# A minibinder against a bacterial glucosamine--fructose-6-phosphate aminotransferase

The binder covered a surface made mostly of β-strands, where exposed aromatic and aliphatic side chains lay among polar residues and flanking loops. The target was a bacterial glucosamine--fructose-6-phosphate aminotransferase, possibly just one domain of it, and the binder was a 94-residue helical protein. Nothing was tested at the bench: all structures and effects on binding were model predictions.

Target sequence: MLTLNKSLESWDTTEFKKVIKAELENLAKGTLPLQQATNQGGIVDDTNISALINHCSENETSMQIKVGIFFNEIVAGCNCDDDPASDNTYCELLVNIDKSSAETTFALI

Starting binder: QRELSEEELNERFYEELFEQLLRYYEFYVRNNGGGYGSSSHYSHSRGAARRLRRMMRSRAFQQILQQMQRRYGDFFDQIDEAIDEFIRRVERAQ

A model of the two together, with the target as the first chain:
């Protein structure tokens, strides 16, 4: 079970976007469902992601945050412009945080 | 109840676009530039425009544009001008 306790604790503060960005960027490798955001058969490189908070909302039991994620996809067989065989990729995730437990889920949008 | 004027929507278009592009640029430098954060000579600062043009060919850039078009379709005619302004700002910050 994954929890974002610091993000939940900061929800009513002006620091929330900064806190949740940091917590998301420090998640263990493979925690975010980024493999579903590739469509080139590449390998996800999530060692240095960047999170962008696009929208926040809440109901009585949970918070819903739309988060943009920048990451790299390592793509075999691509030889574009002498760059490394990686492609910068962006996806948007719906982050749902339960207000009672801080239990957090992710869904690709 | 939200009452957003055309001017306020236009301001949000530019603000959201610039935020996304700035975060992508920071991501790109951190992940593709390797040693960009190390002290380097003027040749690296002159590389910012080339780096930005390379960024604009990436899948991430295309996805940002698609997102902006979905959210701000009425203002999307300004996208090229807005991107040019972003590039000028990054170049001035070198």
């Amino acid at each position: 079970m994954l929890t974002l306790n610091k993000s939940l604790e900061s929800w009513d503060t002006t620091e929330f976007k900064k806190v949740i960005k940091a917590e998301l960027e420090n998640l263990a490798k493979g925690t975010l469902p980024l493999q579903q955001a590739t469509n080139q058969g590449g390998i996800v490189d999530d060692t240095n992601i960047s999170a962008l908070i696009n929208h926040c909302s809440e109901n009585e039991t949970s918070m819903q945050i739309k988060v943009g994620i920048f990451f790299n996809e390592i793509v075999a067989g691509c030889n574009c412009d002498d760059d490394p065989a990686s492609d910068n990729t962006y996806c948007e995730l719906l982050v749902n945080i339960d207000k009672s437990s801080a239990e957090t889920t992710f869904a690709l949008i | 109840q939200r009452e957003l004027s055309e001017e306020e929507l236009n301001e949000r278009f530019y603000e959201e676009l610039f935020e996304q592009l700035l975060r992508y640029y920071e991501f790109y430098v951190r992940n593709n530039g390797g040693g960009y954060g190390s002290s380097s000579h003027y040749s690296h600062s002159r590389g910012a425009a080339r780096r930005l043009r390379r960024m604009m060919r990436s899948r991430a850039f295309q996805q940002i544009l698609q997102q902006m078009q979905r959210r701000y379709g009425d203002f999307f005619d300004q996208i090229d001008e807005a991107i040019d302004e972003f590039i000028r700002r990054v170049e001035r910050a070198q």

At the start, the binder's first helix lay across target residues I49, S50, L52, F70, F71 and N88. Its third helix met the target's D87 to Y90 stretch and reached E92. Each trial made one change to the running best.

## Trial 1: N31T

Binder N31, in the first helix, hydrogen-bonded to the backbone of target N48. Our model estimated that N31T boosted binding, and the change was kept. Threonine packed against N48 instead, while binder R30 gained a hydrogen bond to that residue. The shorter side chain may have let the two neighbours fit the target loop better.

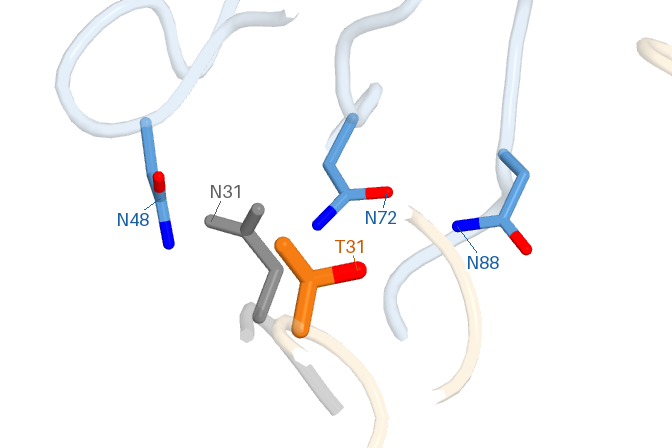
N31T near target N48, N72 and N88, with the old side chain gray, the new one orange and target residues blue. Here and below, any dashes link polar atoms that lie close in one sampled model; the text follows the consensus of the predictions, so the two can differ.

## Trial 2: F27L

Binder F27, also in the first helix, rested against target I49, S50, F70, F71, N72 and N88. Engineered into the running best, F27L was predicted to loosen binding greatly, and it was dropped. The model could no longer place the binder reliably. Leucine is hydrophobic, but probably could not cover the same surface as a broad, flat ring.

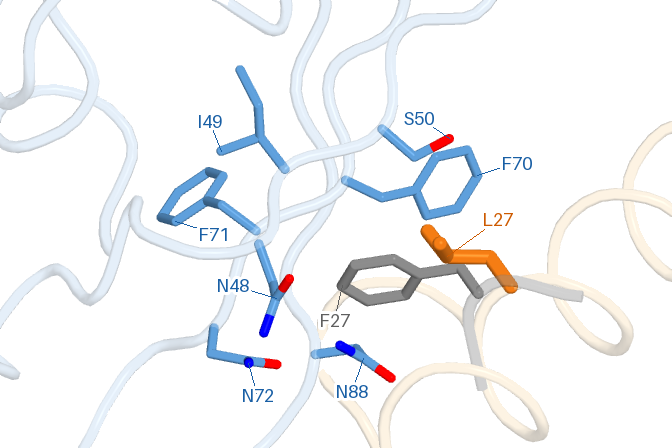
F27L beside target I49, S50, F70, F71 and N88.

## Trial 3: A60Y

Binder A60, early in the third helix, touched target N88 and T89 and shared a backbone-to-backbone hydrogen bond with N88. If A60Y were made, binding would probably be severely compromised, so alanine stayed. No dependable binding mode emerged. Backbones must approach closely to bond, which likely left no room for tyrosine.

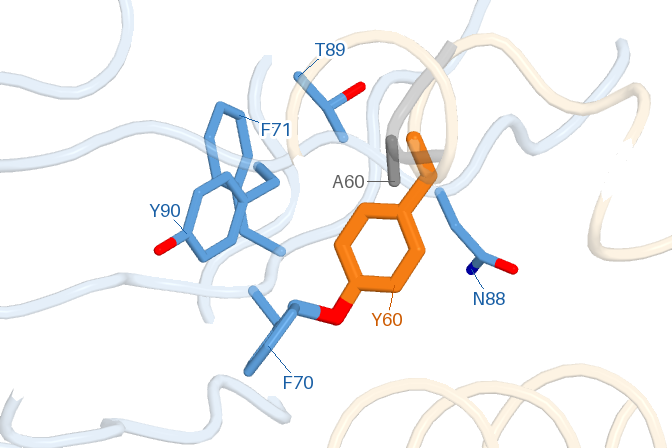
A60Y beside target F70, N88, T89 and Y90.

## Trial 4: R71L

Binder R71, farther along the third helix, formed a salt bridge with target E92. Per the model, R71L probably lowered affinity, and it was not kept. Leucine found no lasting contact, and binder Q67 gained a hydrogen bond to E92 while losing its packing on target Y90. That exchange apparently did not make up for the missing charge pair.

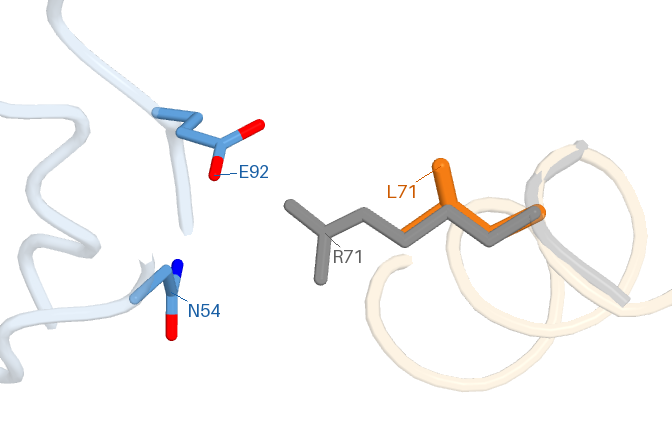
R71L with target N54 and E92.

## Trial 5: F27P

This change put proline in place of the binder ring that lay against target F70 and its neighbours. Due to F27P, the modelled interaction was badly undermined, and phenylalanine was retained. The binder's position became uncertain. Besides removing the aromatic surface, proline lacks a backbone NH and may have distorted the first helix.

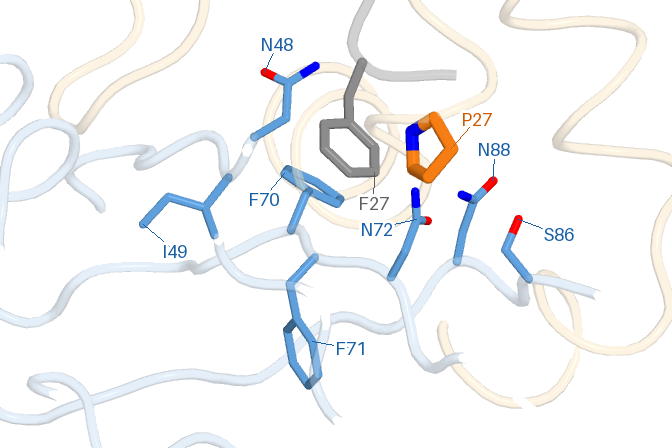
F27P, laid onto the earlier design's pose, near target I49, F70, F71 and N88.

## Trial 6: F27V

Valine was next to replace binder F27 and its contacts around target I49 and F70. It seemed from the prediction that F27V left affinity far lower, and it was discarded. Again there was no trustworthy arrangement of the complex. Valine was probably too short to span the patch, and its β-branching is poorly suited to helices.

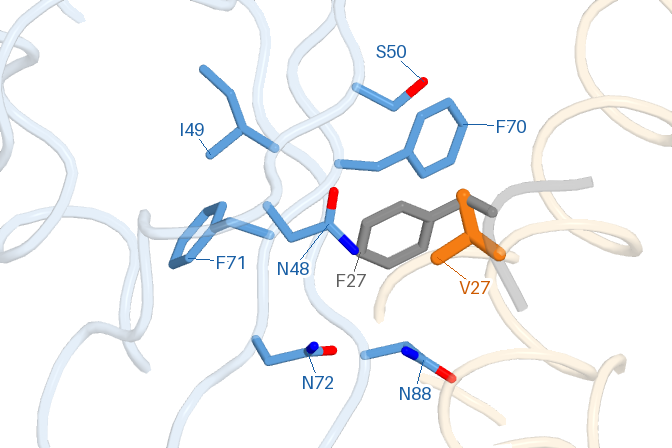
F27V facing target I49, S50, F70, F71 and N88.

## Trial 7: N32T

Binder N32, in the loop after the first helix, hydrogen-bonded to target N88. Our model estimated that N32T did not appreciably change binding, so the running best stood. Threonine made no stable contact with the target, suggesting that this peripheral hydrogen bond was worth little. Exposed polar groups can often bond to water about as well.

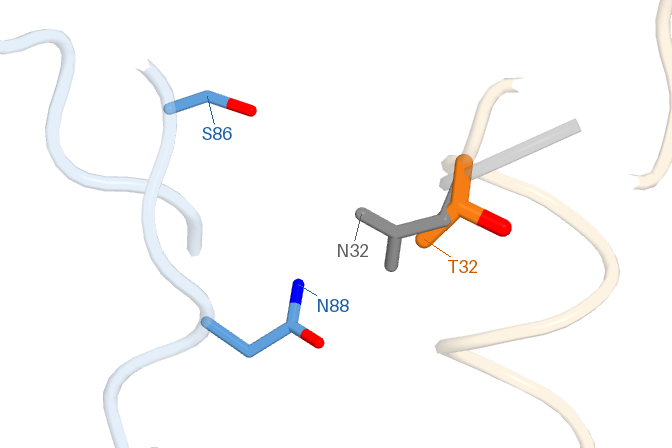
N32T near target S86 and N88.

## Trial 8: F27M

Methionine was tried at binder position 27, where phenylalanine touched the target from I49 across to N88. In the running best, F27M was predicted to loosen binding sharply, and it was set aside. The model did not settle on a convincing complex. Length and flexibility were apparently no substitute for a rigid aromatic face.

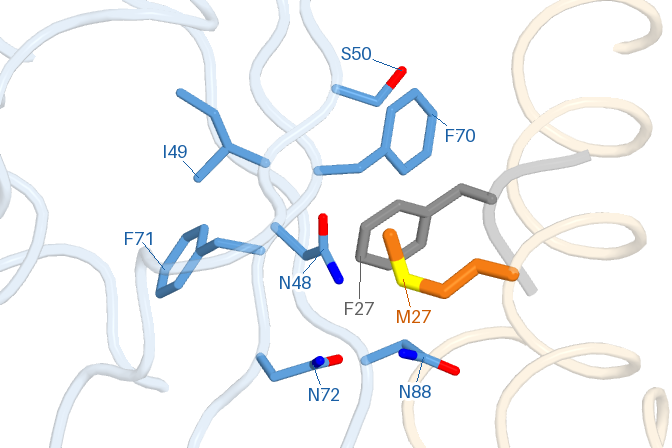
F27M among target I49, S50, F70, F71 and N88.

## Trial 9: R23K

Binder R23, a helical turn before F27, leaned on target L52. If R23K were made, binding would be expected to remain essentially untouched, and the change was not adopted. Lysine leaned on L52 too. Both residues have a flexible carbon stem with a polar tip, so the contact probably did not need arginine's guanidinium group.

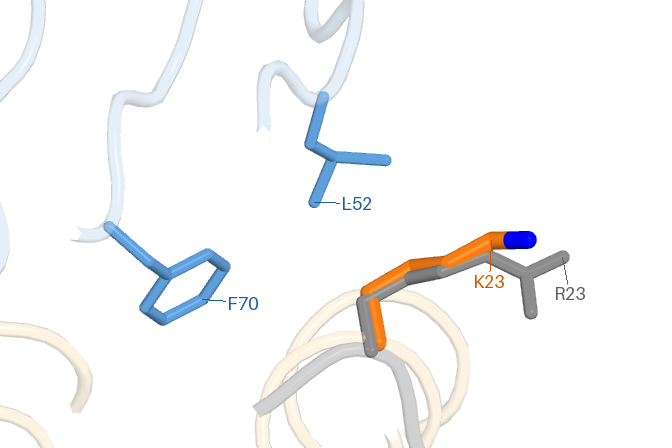
R23K next to target L52 and F70.

## Trial 10: Y24I

Binder Y24, in the first helix, packed against target F70 and N88 and hydrogen-bonded to N88. Per the model, Y24I probably lowered affinity, so tyrosine remained. The variant could not be positioned with confidence. Isoleucine offers neither a ring nor a hydroxyl, and the trial could not separate those losses.

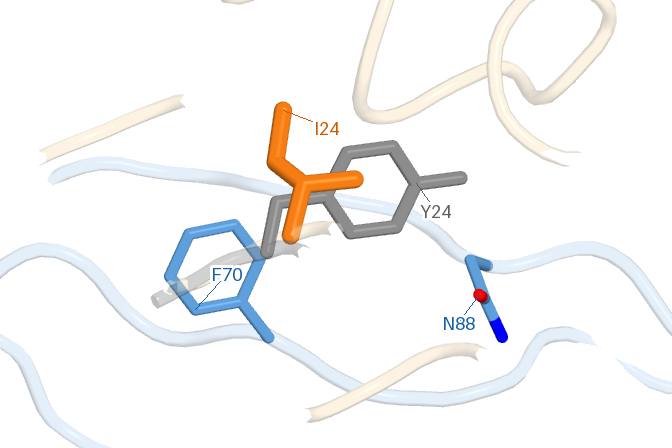
Y24I with target F70 and N88.

## Trial 11: Q63N

Binder Q63, in the third helix, lay against target Y90 and hydrogen-bonded to its backbone. Due to Q63N, the predicted interaction was reinforced, and this became the running best. Asparagine kept both contacts, while new hydrogen bonds joined binder Q20 to target N54 and binder T31 to target N88. An amide shorter by one carbon may have let the binder settle differently, though the local contacts did not explain the gain.

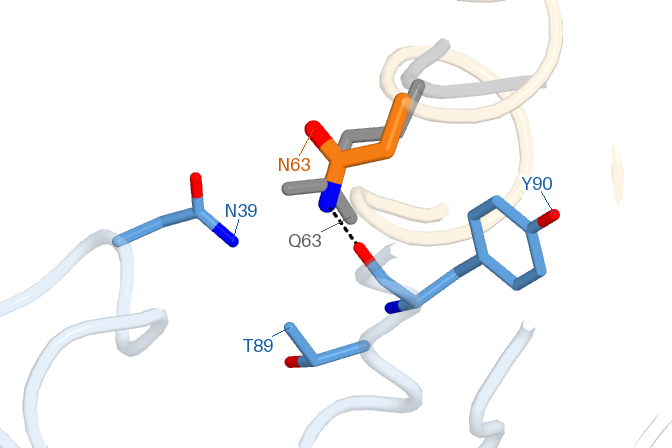
Q63N beside target N39, T89 and Y90.

## Trial 12: R59S

In the running best, binder R59 at the start of the third helix packed against target N39 and Q40. It appeared that R59S left predicted affinity higher, and it was carried forward. Serine gave up Q40, still touched N39, and hydrogen-bonded to target D87 through both backbone and side chain. A small polar residue probably suited this close approach better than a long, mobile one.

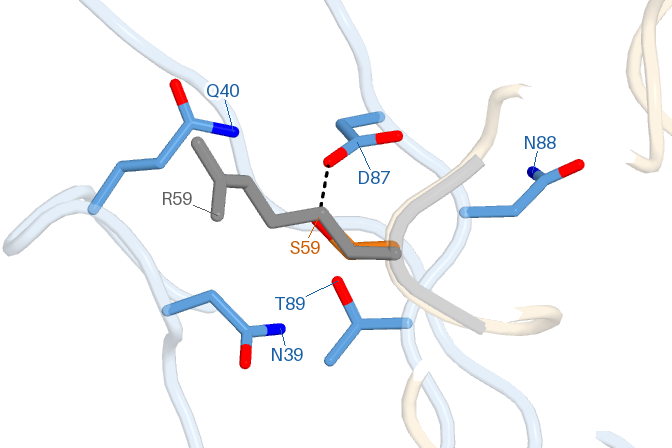
R59S near target N39, Q40, D87 and N88.

## Trial 13: A60T

Threonine replaced binder A60, which sat against target N88 and T89 and bonded to the N88 backbone. Our model estimated that A60T greatly diminished binding, and it was dropped. No reliable complex was obtained. Threonine is much smaller than tyrosine, so the similar outcome suggested that even modest branching crowded this spot.

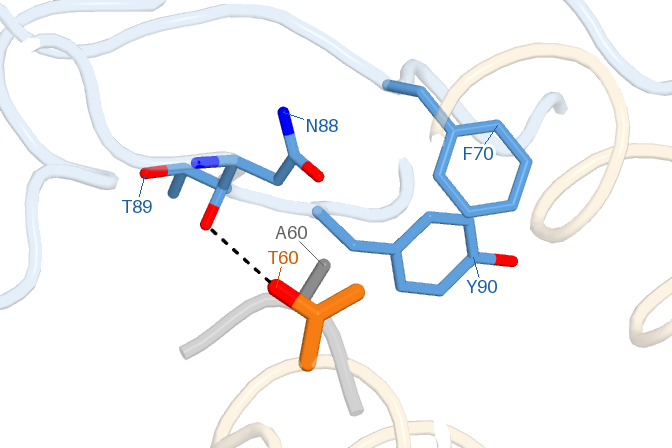
A60T against target F70, N88, T89 and Y90.

## Trial 14: R23I

Isoleucine replaced binder R23, whose contact was with target L52. Engineered into the running best, R23I was predicted to loosen binding, and arginine stayed.

Isoleucine touched both L52 and F70 on the target. Binder F27 also reached target N72, binder A60 reached target F70, and binder R30 traded its hydrogen bond with target N48 for one with S50. However, binder T31 lost its bond to target N88, and binder I64 left target Y90. A rigid, branched side chain may have shifted the binder in a way that arginine and lysine did not.

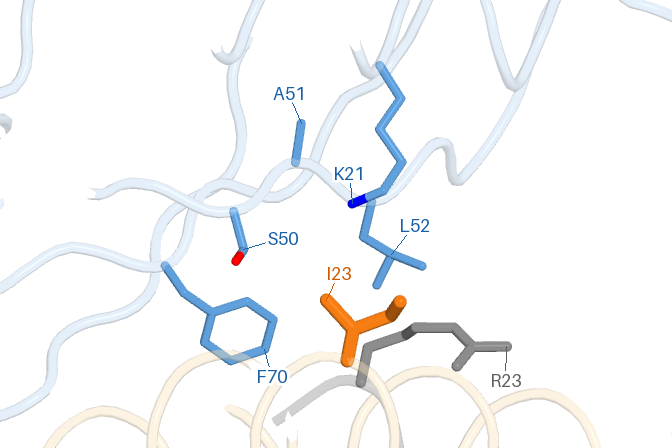
R23I near target K21, S50, L52 and F70.

## Trial 15: S58N

Binder S58, in the loop before the third helix, only grazed target D87 and N88. If S58N were made, binding would be expected to improve, and the change joined the running best. Asparagine packed against N88 and hydrogen-bonded to its backbone, and binder S59 gained a backbone-to-backbone bond with N88. The longer side chain probably closed a gap and steadied the binder along the target strand.

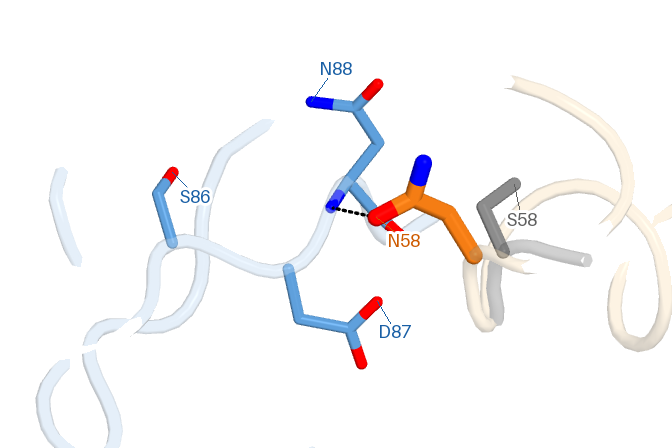
S58N alongside target S86, D87 and N88.

## Trial 16: Y24D

Aspartate replaced binder Y24, which touched target F70 and N88 and hydrogen-bonded to the latter. Per the model, Y24D probably lowered affinity drastically, and it was discarded. The binding mode was left unresolved. Like isoleucine, aspartate removed the ring, but it also put a charge beside hydrophobic F70, which may explain the larger loss.

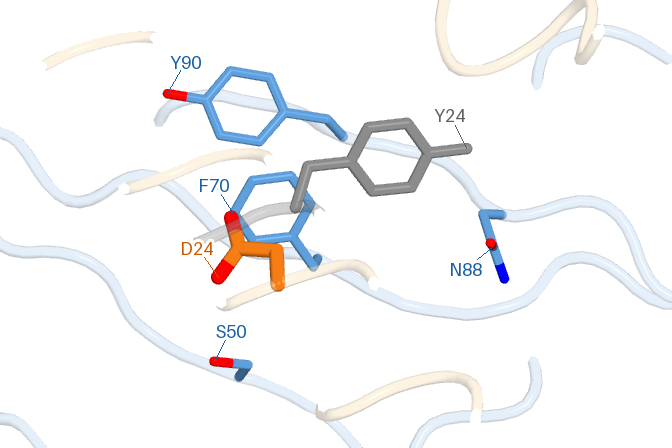
Y24D, laid onto the earlier design's pose, near target S50, F70, N88 and Y90.

## Trial 17: R23E

This change reversed the charge of binder R23, which rested on target L52. With R23E, the modelled interaction was largely undisturbed, and the running best was unchanged.

Glutamate formed a salt bridge with target K21, hydrogen-bonded to S50 and packed on S50, L52 and F70, but sat near the like-charged E25. Binder F27 and A60 gained contacts with target N72 and F70, respectively, while binder T31 and N63 lost hydrogen bonds to target N88 and N39. Gains and losses may have cancelled. Across the variants here, a flexible stem with a polar tip seemed to matter more than the sign of the charge.

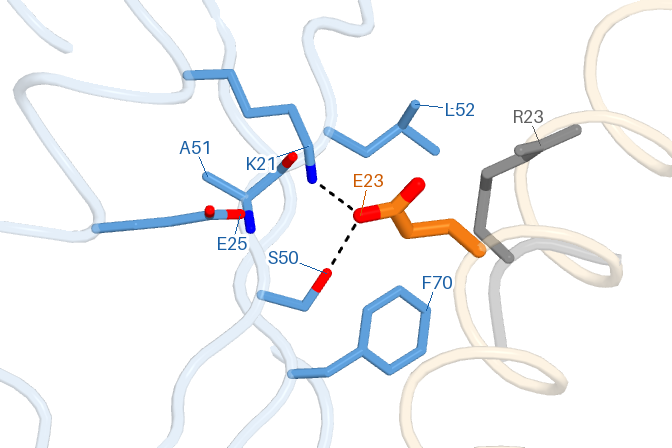
R23E among target K21, E25, S50, L52 and F70.

## Trial 18: F27I

In the running best, binder F27 touched target I49, S50, F70, F71 and N88. It seemed that F27I left predicted affinity much lower, so phenylalanine was kept.

Isoleucine reached only S50 and F70, and binder R30 lost its hydrogen bonds to target N48 and I49. Binder R23 moved from target L52 to F70, close to the like-charged K21, while binder Q67 gained a contact with target E92. The ring probably both covered the patch and held its helix in place, consistent with every substitution at this position.

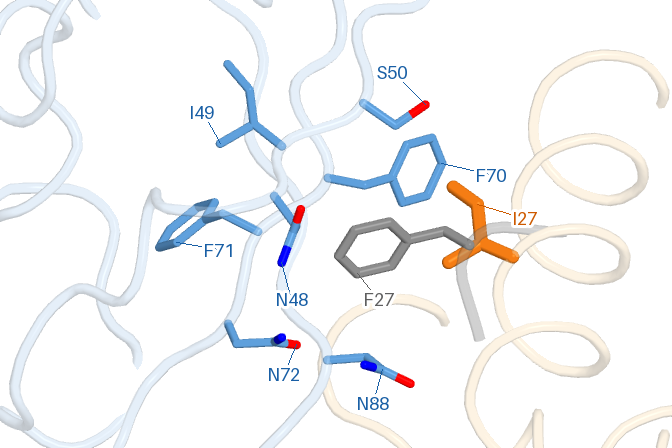
F27I facing target N48, I49, S50, F70, F71 and N88.

## Trial 19: Y28F

Binder Y28, in the first helix, just brushed target N88. Our model estimated that Y28F made little difference to binding, and it was not adopted. Phenylalanine brushed N88 in the same way, although binder N58 lost its hydrogen bond to the N88 backbone. The hydroxyl apparently contributed little, and that lost bond carried no evident cost.

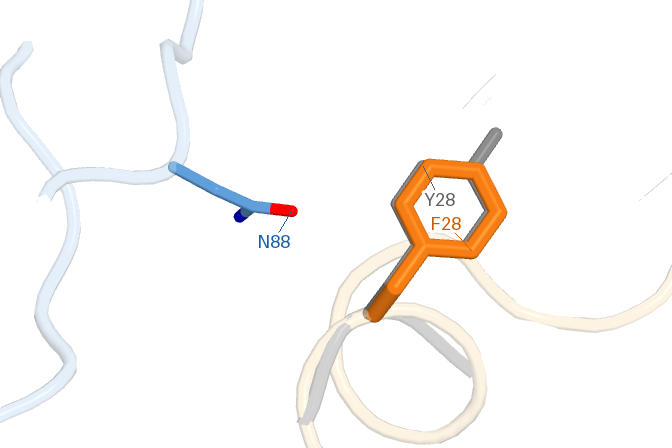
Y28F near target N88.

## The resulting design

The best design overall was N31T/S58N/R59S/Q63N, reached in trial 15. It was predicted to bind far better than the starting binder, with a confidently modelled interface.

Final binder: QRELSEEELNERFYEELFEQLLRYYEFYVRTNGGGYGSSSHYSHSRGAARRLRRMMRNSAFQNILQQMQRRYGDFFDQIDEAIDEFIRRVERAQ

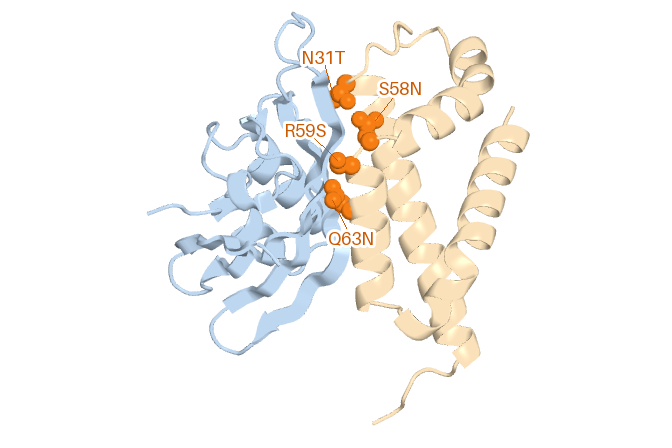
The whole final complex, with the target pale blue, the binder pale orange and the side chains that differ from the start as orange spheres.

## What this target wants from a binder

The predictions favored an aromatic core around target F70. Binder position 27 needed phenylalanine, with every aliphatic replacement faring far worse, although other rings went untested. Position 24 favored tyrosine, which both packed on F70 and bonded to target N88.

Along the target's D87 to Y90 stretch, the predictions favored a close fit with compact polar groups: asparagine at binder position 58, serine at 59, alanine at 60 and asparagine at 63. At the edges, they favored threonine at 31 by target N48 and arginine at 71 opposite target E92. Position 23 accepted flexible side chains of either charge, and conservative changes at 28 and 32 mattered little.

The changes to avoid, by these predictions, were removing either core ring, placing a negative charge at binder position 24, enlarging position 60, and putting a branched hydrophobic residue at 23 or 71.